# Shaping a minibinder for an archaeal ferredoxin

A phenylalanine on a strand is the only aromatic residue at this site on the target, a ferredoxin from Archaea. Around it lie cysteine-bearing loops and short stretches of helix.

Target sequence: MKKLKISHNDDTCISCGACVTICPEKWQFKEINGELKVINHDKDFIPIESDLSNKAVEAEKACPVNAIGTKIEEES

The binder has 86 residues and meets the site mainly through its second and third helices.

Starting sequence: NNPSEESAELRMVKRFLKRGIRELGEYVLEEKMKNASEAKRKKFILQINAMVEIHVKLIEESESVERAIRIFRHFIRAMILFLLNQ

Modelled complex:
């Protein structure tokens, strides 16, 4: 069965919030030092629940700085 | 102090700021679509509407004028950075 894994580079993220709109289950805003920041980044590819796969792909498409990556891996 | 009862000032500020966010989003989208392929137009629609939606929601949920203004300023900064990265 194929599994979607996602990454999100916090170094390049501009915290625009598009991913929060598209997949609020994965990404939220948090106020850090008086600034709004997107949270729940992970530079490594980590699995996401299968019912969120379409939202994650849409968030990748929406990211203006290509900070989100997706890939599909087969589970043996 | 009273999250269930919003002051008239806060309500008016929220209405004004949400309107401003929506209008700026529409303006930017119109400008980006002038010279864009169909695929890029769909991408711009997705990107800009997603940015507008979350900032409008955050302003609606704000319990103070100060927070609503901070969210508005964040939206402006985010839109500028979006445009600079195109």

All structures and effects described here are computed, and none comes from a binding experiment. Each mutant is made from, and compared with, the template, meaning the best binder design so far.

## The binder's tail and the Phe29 side of the target

What does Q86W, which replaces a terminal glutamine that grazes target Pro64, do to predicted affinity? It lowers it, and the starting design remains the template. The tryptophan finds no stable partner, and binder Leu46 loses contact with target Ile22. A large ring on a loose chain end probably has little chance of being buried.

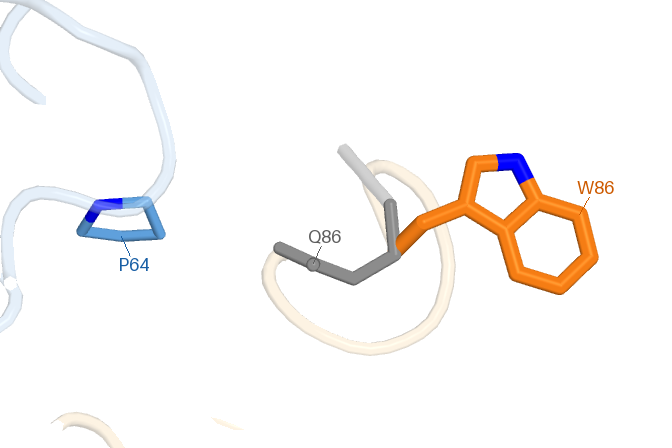
Q86W near target Pro64, with the old side chain in gray, the new one in orange and the target in blue. Throughout, dashed lines are the polar contacts of just the one model drawn; the text counts only contacts that most of the models share.

On helix 3, binder His74 hydrogen-bonds to the backbone of target Ser15 and Leu36 and rests against Phe29 and Leu36. Would H74W help or hurt the interaction? Neither, by prediction, so the template keeps histidine. Tryptophan lies against target Glu31, Glu35 and Leu36, while binder Ala78 leaves target Cys16. The broader ring may make up for the lost hydrogen bonds.

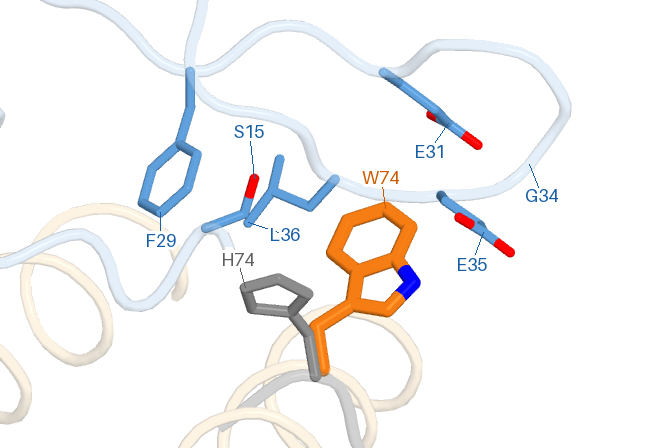
H74W among target Ser15, Phe29, Glu31, Glu35 and Leu36.

Binder Ile54, on helix 2, covers target Gly17, Val20 and Phe29, and its backbone hydrogen-bonds to Thr21. Would ordering I54T give a better binder? No, a far worse one is predicted. Threonine keeps only the Gly17 and Phe29 contacts, and binder Ala50 parts from target Ile22. A smaller, polar side chain seems a poor match for this greasy patch.

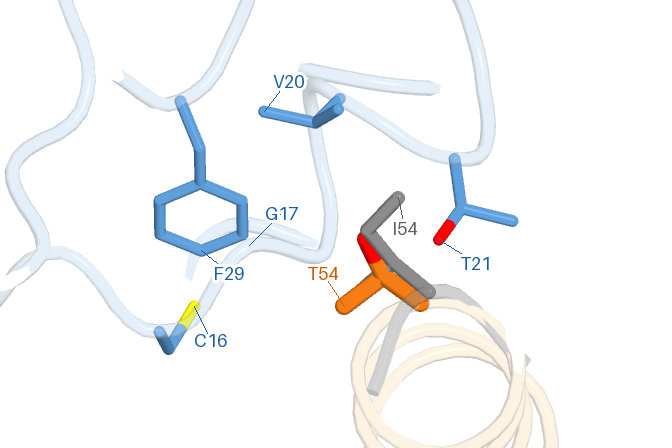
I54T with target Gly17, Val20, Thr21 and Phe29.

## Along the binder's second helix

Binder Lys43 brushes target Lys61, and binder Glu53 leans on target Thr21. Does the K43D and E53S mutant weaken or strengthen the association? It weakens it in the model, and neither mutation is kept. Aspartate has no lasting contact, and serine scarcely reaches Thr21. Binder Leu46 and Gln47 gain packing, but Gln47 loses its hydrogen bond to the backbone of target Ala62. Either shortened side chain could be responsible.

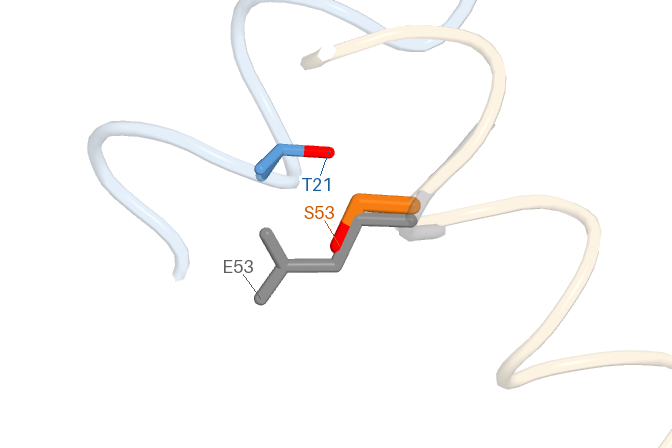
E53S beside target Thr21.

Binder Leu58 sits against target Phe29. What does L58A do to affinity? Predicted affinity falls sharply, and leucine stays. The mutant cannot be placed reliably on the target, so its contacts are unknown. A methyl group is probably too short to cover the aromatic ring as leucine does.

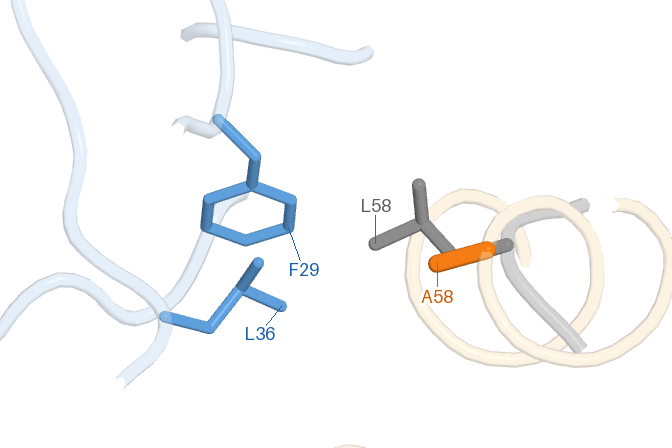
L58A with target Phe29 and Leu36.

## In and around the target's cysteine loops

Would A78I, at a helix 3 alanine that touches target Cys16, help or hurt the interaction? It is predicted to help, and this mutant becomes the template. Isoleucine reaches target Ile14 as well as Cys16, and its nonpolar bulk probably fills space that alanine leaves open. Elsewhere, binder Met51 meets target Ala18 and binder Asn85 hydrogen-bonds to the backbone of target Pro64, though some packing against target Ile22 and Phe29 is lost.

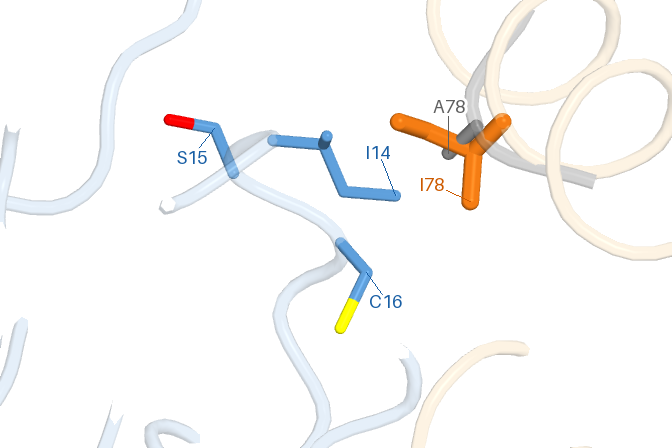
A78I against target Ile14, Ser15 and Cys16.

Binder Lys43 still only skims target Lys61, and binder Glu53 rests on target Thr21. Would ordering K43R with E53I give a better binder? Yes, a better one is predicted, and both mutations join the template. Arginine hydrogen-bonds to target Asn66 and to the backbone of Lys61 and Cys63, while isoleucine keeps the Thr21 contact. Arginine's several donors plausibly suit backbone carbonyls, and isoleucine may suit threonine's methyl group, but their shares cannot be separated.

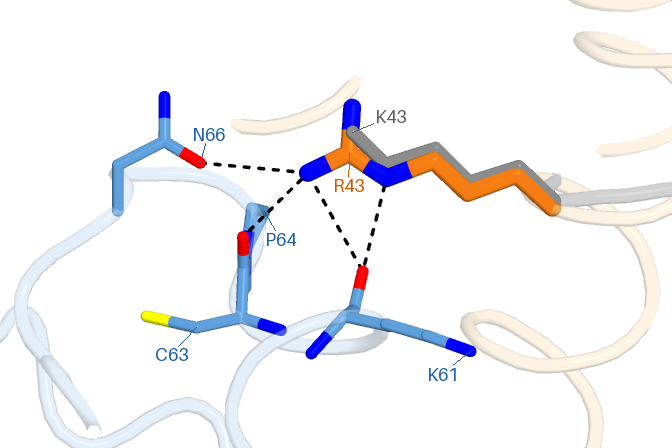
K43R with target Lys61, Cys63, Pro64 and Asn66.

Binder Arg41, on helix 2, has no consistent contact with the target. Does R41K weaken or strengthen the association? It does neither in the model, and the template stands. Lysine is equally uninvolved, as might be expected for a swap that preserves charge outside the interface.

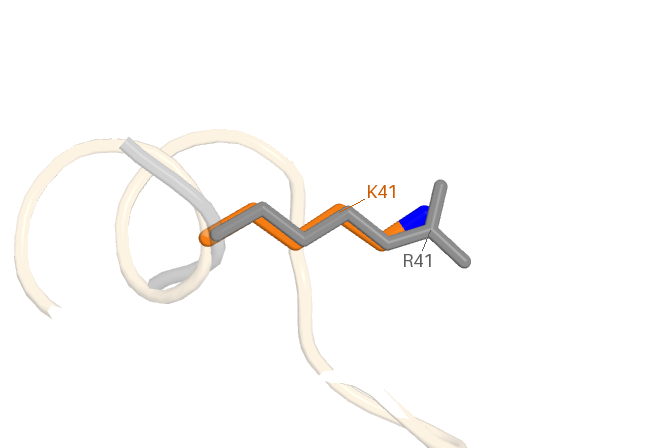
R41K, with no target residue near enough to be drawn.

## Where the two binder helices meet the target

On helix 3, binder His74 touches target Ser15 and Leu36 and bonds to the Ser15 backbone, while binder Leu81 meets target Ile14. What does H74N with L81I do to predicted affinity? It lowers it greatly, and both are dropped. Asparagine now touches target Thr21 and bonds to its backbone, and isoleucine lies on target Leu36. These new partners suggest that the helix has shifted, perhaps for want of a ring at position 74, though neither mutation is tested alone.

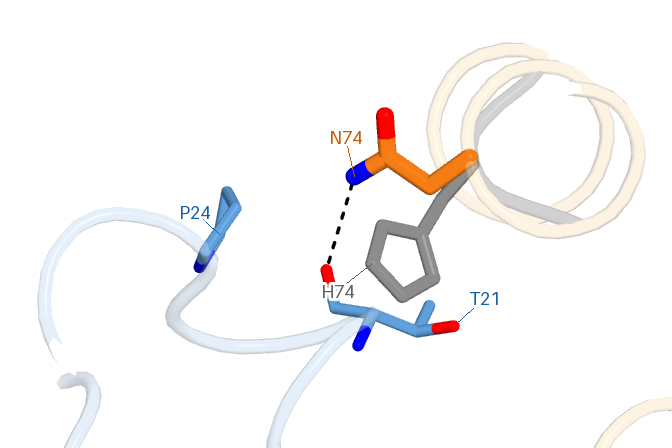
H74N near target Thr21 and Pro24, with the old binder laid onto the new pose.

Binder Leu46, on helix 2, rests on target Ala62. Would L46F help or hurt? It hurts the modelled interaction badly and is not kept. The binder adopts a different pose, with the phenylalanine against target Ile14. The rigid ring may be too bulky for the space beside Ala62.

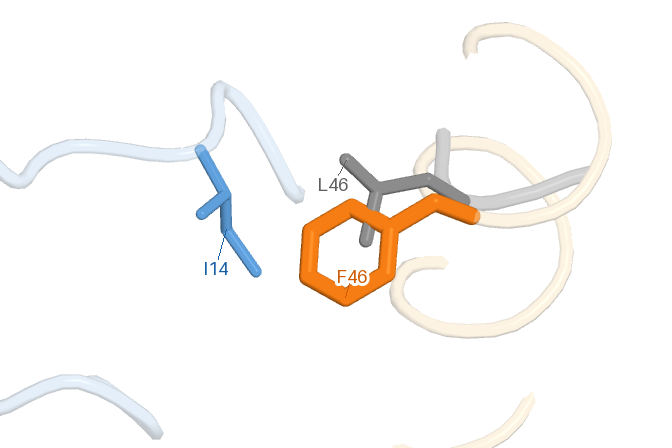
L46F near target Ile14, with the old binder laid onto the new pose.

Binder Gln47 touches target Ala62 and bonds to its backbone. A turn along helix 2, binder Ala50 meets target Ala18 and Thr21, bonding to Thr21 through its own backbone. Would ordering Q47E with A50V give a better binder? No, the prediction is far worse, and the template stands. No dependable bound arrangement emerges to explain why. Glutamate cannot donate a hydrogen bond as glutamine does, and valine branches awkwardly close to the helix backbone, so either could contribute.

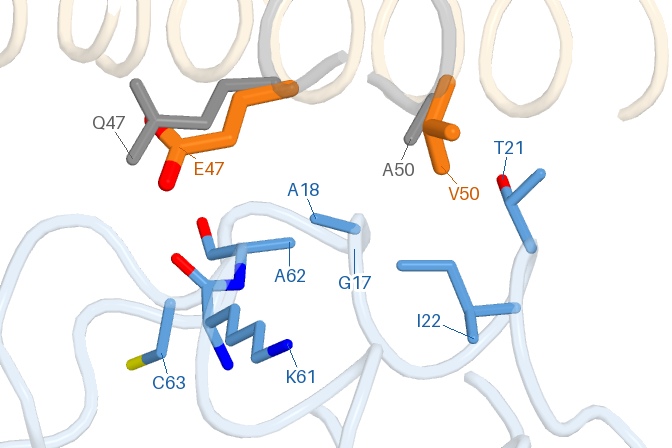
Q47E and A50V laid onto the earlier design's pose, near target Ala18, Thr21, Ile22 and Ala62.

Binder Leu46 and Leu81 contact target Ala62 and Ile14, respectively. Does the L46V and L81I mutant weaken or strengthen the association? It does neither, as computed, and both leucines stay. Each new side chain only grazes its partner, suggesting that close packing is dispensable here. Tolerance of L81I also points to H74N as the likelier cause of their earlier joint loss.

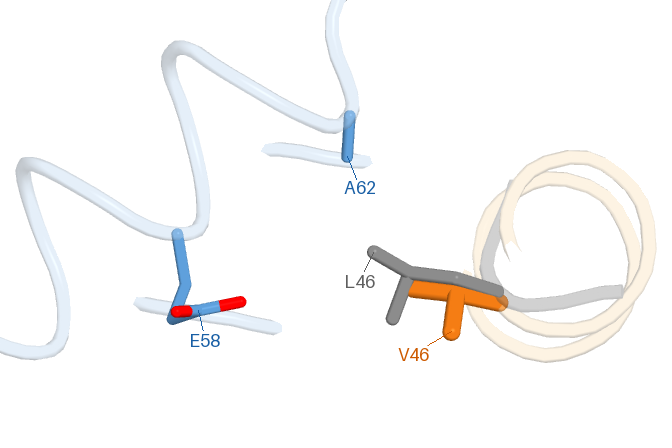
L46V with target Glu58 and Ala62.

What do Q47K and A50K, replacing the glutamine bonded to target Ala62 and the alanine on target Ala18 and Thr21, do to affinity? They lower it steeply in the prediction, and neither is kept. Binder Lys50 retains alanine's contacts and adds target Ile22 and a salt bridge to Glu58. Binder Lys47 still touches Ala62 but makes no hydrogen bond, and binder Arg43 loses its bonds to the target. The new salt bridge apparently cannot repay the loss of that network.

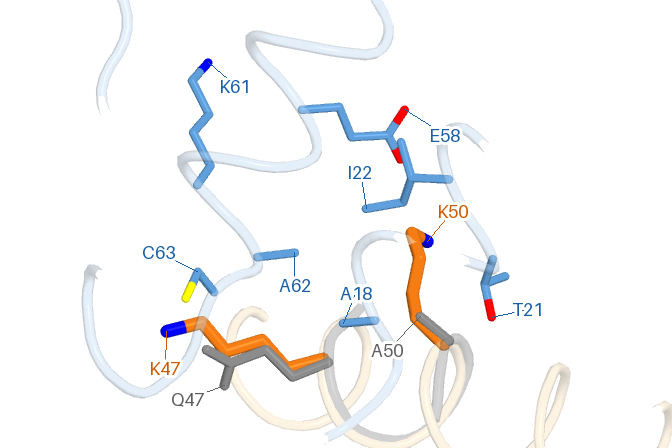
Q47K and A50K among target Ala18, Thr21, Ile22, Glu58 and Ala62.

Would H74V, removing the histidine that lies against target Ser15 and Leu36 and bonds to the Ser15 backbone, help or hurt? It is predicted to hurt severely, so histidine stays. The binder settles differently, with valine on target Thr21. Since tryptophan is tolerated here, the likely problem is the loss of a ring's size and flat surface more than the hydrogen bond alone.

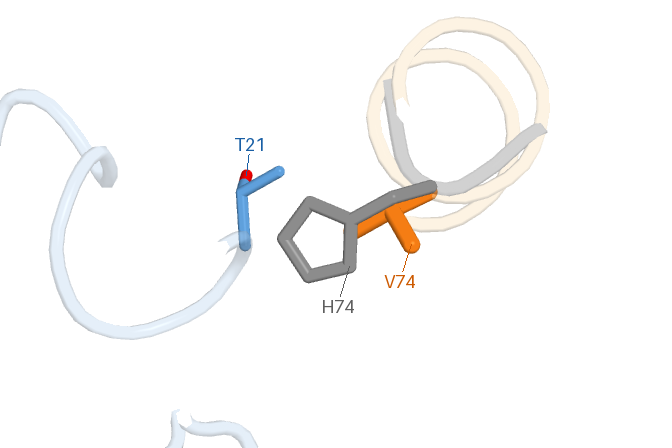
H74V near target Thr21, with the old binder laid onto the new pose.

Binder Ala50 sits on target Ala18 and Thr21, and Asn85, in the binder's tail, bonds to the backbone of target Pro64. Would ordering A50L with N85L give a better binder? Yes, by prediction, and this mutant becomes the template. Leu50 adds target Ile22 to alanine's contacts, and Leu85 trades the hydrogen bond for packing against target Pro64 and Val65. Extra nonpolar burial at one or both positions probably outweighs what binder Arg43, Leu46 and Met51 lose with target Asn66, Ala62 and Ala18, respectively.

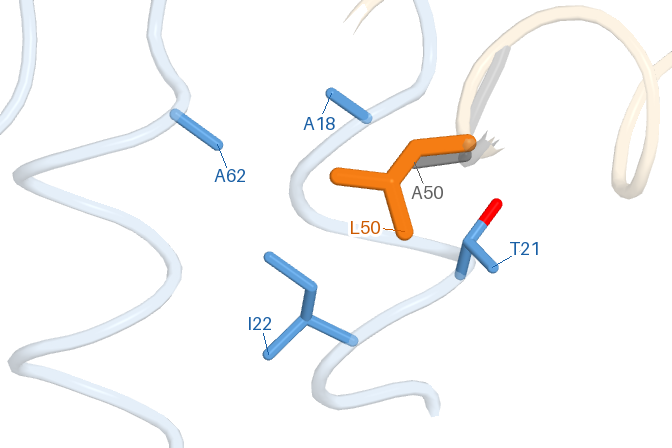
A50L with target Ala18, Thr21, Ile22 and Ala62.

## The binder's third helix and its neighbours

Binder His74 holds the backbone of target Ser15 and touches Leu36, while binder Phe82 covers target Pro64. Does H74F with F82Y weaken or strengthen the association? It weakens the modelled association, and the template is unchanged. Phenylalanine meets target Ser15, Phe29 and Leu36 without a hydrogen bond, and tyrosine stays on Pro64. Binder Arg77 gains a salt bridge to target Glu35, but binder Arg70, Ile71 and Ile78 lose packing. Phenylalanine may lack both histidine's bond and tryptophan's compensating breadth, though the tyrosine could also matter.

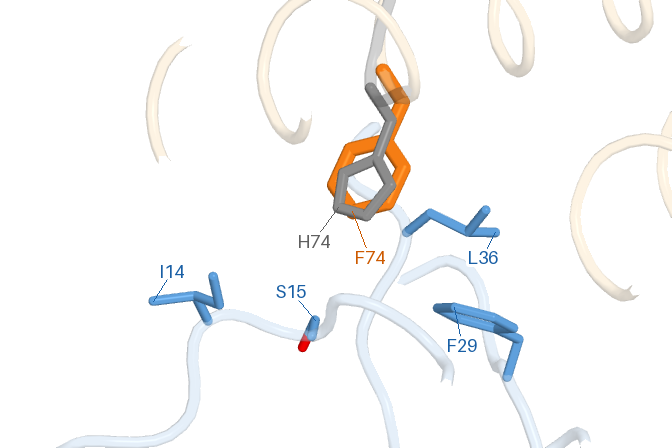
H74F among target Ile14, Ser15, Phe29 and Leu36.

Binder Ser4 lies in a loop with no lasting target contact, and binder Ile78 touches target Ile14 and Cys16. What does S4P with I78V do to affinity? Nothing meaningful; predicted affinity holds steady, and neither is adopted. Proline finds no partner, and valine keeps only Cys16. Branched nonpolar bulk beside that cysteine may count for more than reaching Ile14.

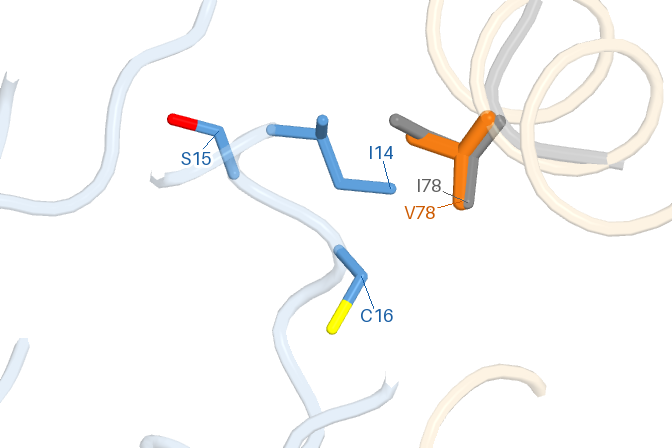
I78V against target Ile14, Ser15 and Cys16.

On neighbouring helix 2, binder His55 lightly brushes target Cys16 and Phe29. Would H55N help or hurt? It is predicted to hurt, and histidine is retained. Asparagine keeps just the faint touch on Cys16. Such marginal contacts do not readily explain the loss.

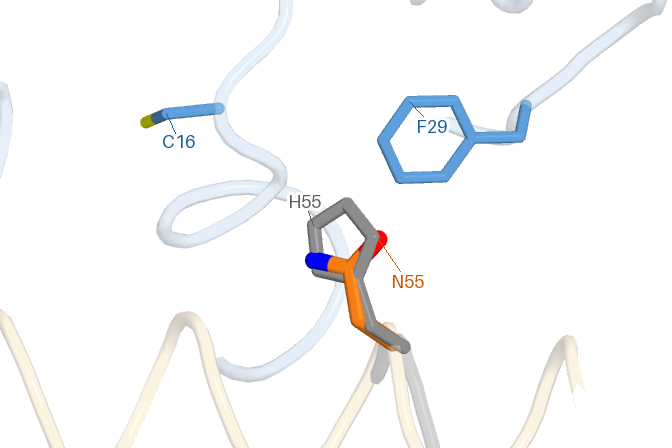
H55N with target Cys16 and Phe29.

Binder Arg67, on helix 3, forms a salt bridge with target Glu31. Would ordering R67K give a better binder? No, an equivalent one is expected, and the template keeps arginine. Lysine hardly reaches Glu31. The bridge may be dispensable because binder Arg70 pairs with the same glutamate.

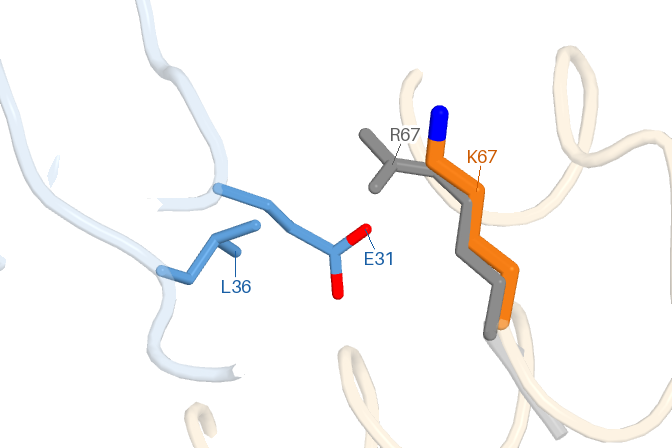
R67K with target Glu31 and Leu36.

## The interface as a whole

The best design carries K43R, A50L, E53I, A78I and N85L. It is predicted to bind far better than the starting design, and its interface is modelled with confidence.

Final sequence: NNPSEESAELRMVKRFLKRGIRELGEYVLEEKMKNASEAKRKRFILQINLMVIIHVKLIEESESVERAIRIFRHFIRIMILFLLLQ

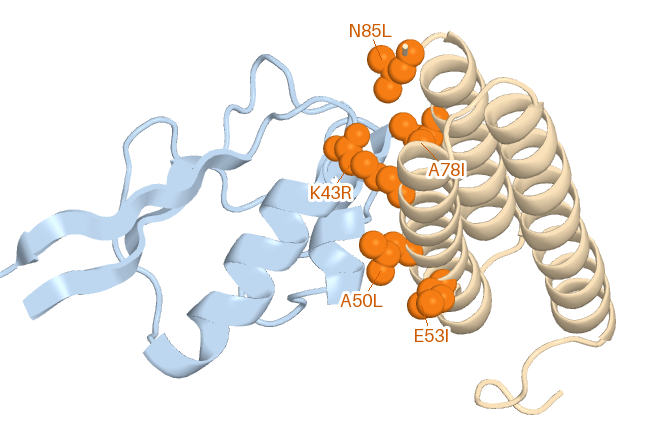
The final complex, with the target in pale blue, the binder in pale orange and side chains that differ from the start as orange spheres.

The predictions favor a nonpolar core, with binder Ile54 and Leu58 over target Phe29 and isoleucine or valine at binder position 78 against target Cys16. Position 74 is best served by histidine, which bonds to the target backbone, or by the broad ring of tryptophan. Histidine is also preferred to asparagine at position 55.

Around this core, they favor hydrogen-bond donors, binder Arg43 and Gln47, facing the target backbone from Lys61 to Cys63. They also favor aliphatic side chains at binder positions 50 and 53, near target Thr21, and at 85, over target Pro64 and Val65. The evidence for all five positions comes from paired mutations.

Conservative swaps appear tolerated at binder positions 41, 67 and 81, as does valine at 46. The changes the predictions disfavor are smaller side chains at 54, 58 or 74, bulky aromatics at 46 or 86, and combinations that put a charge at 47 or shorten both 43 and 53.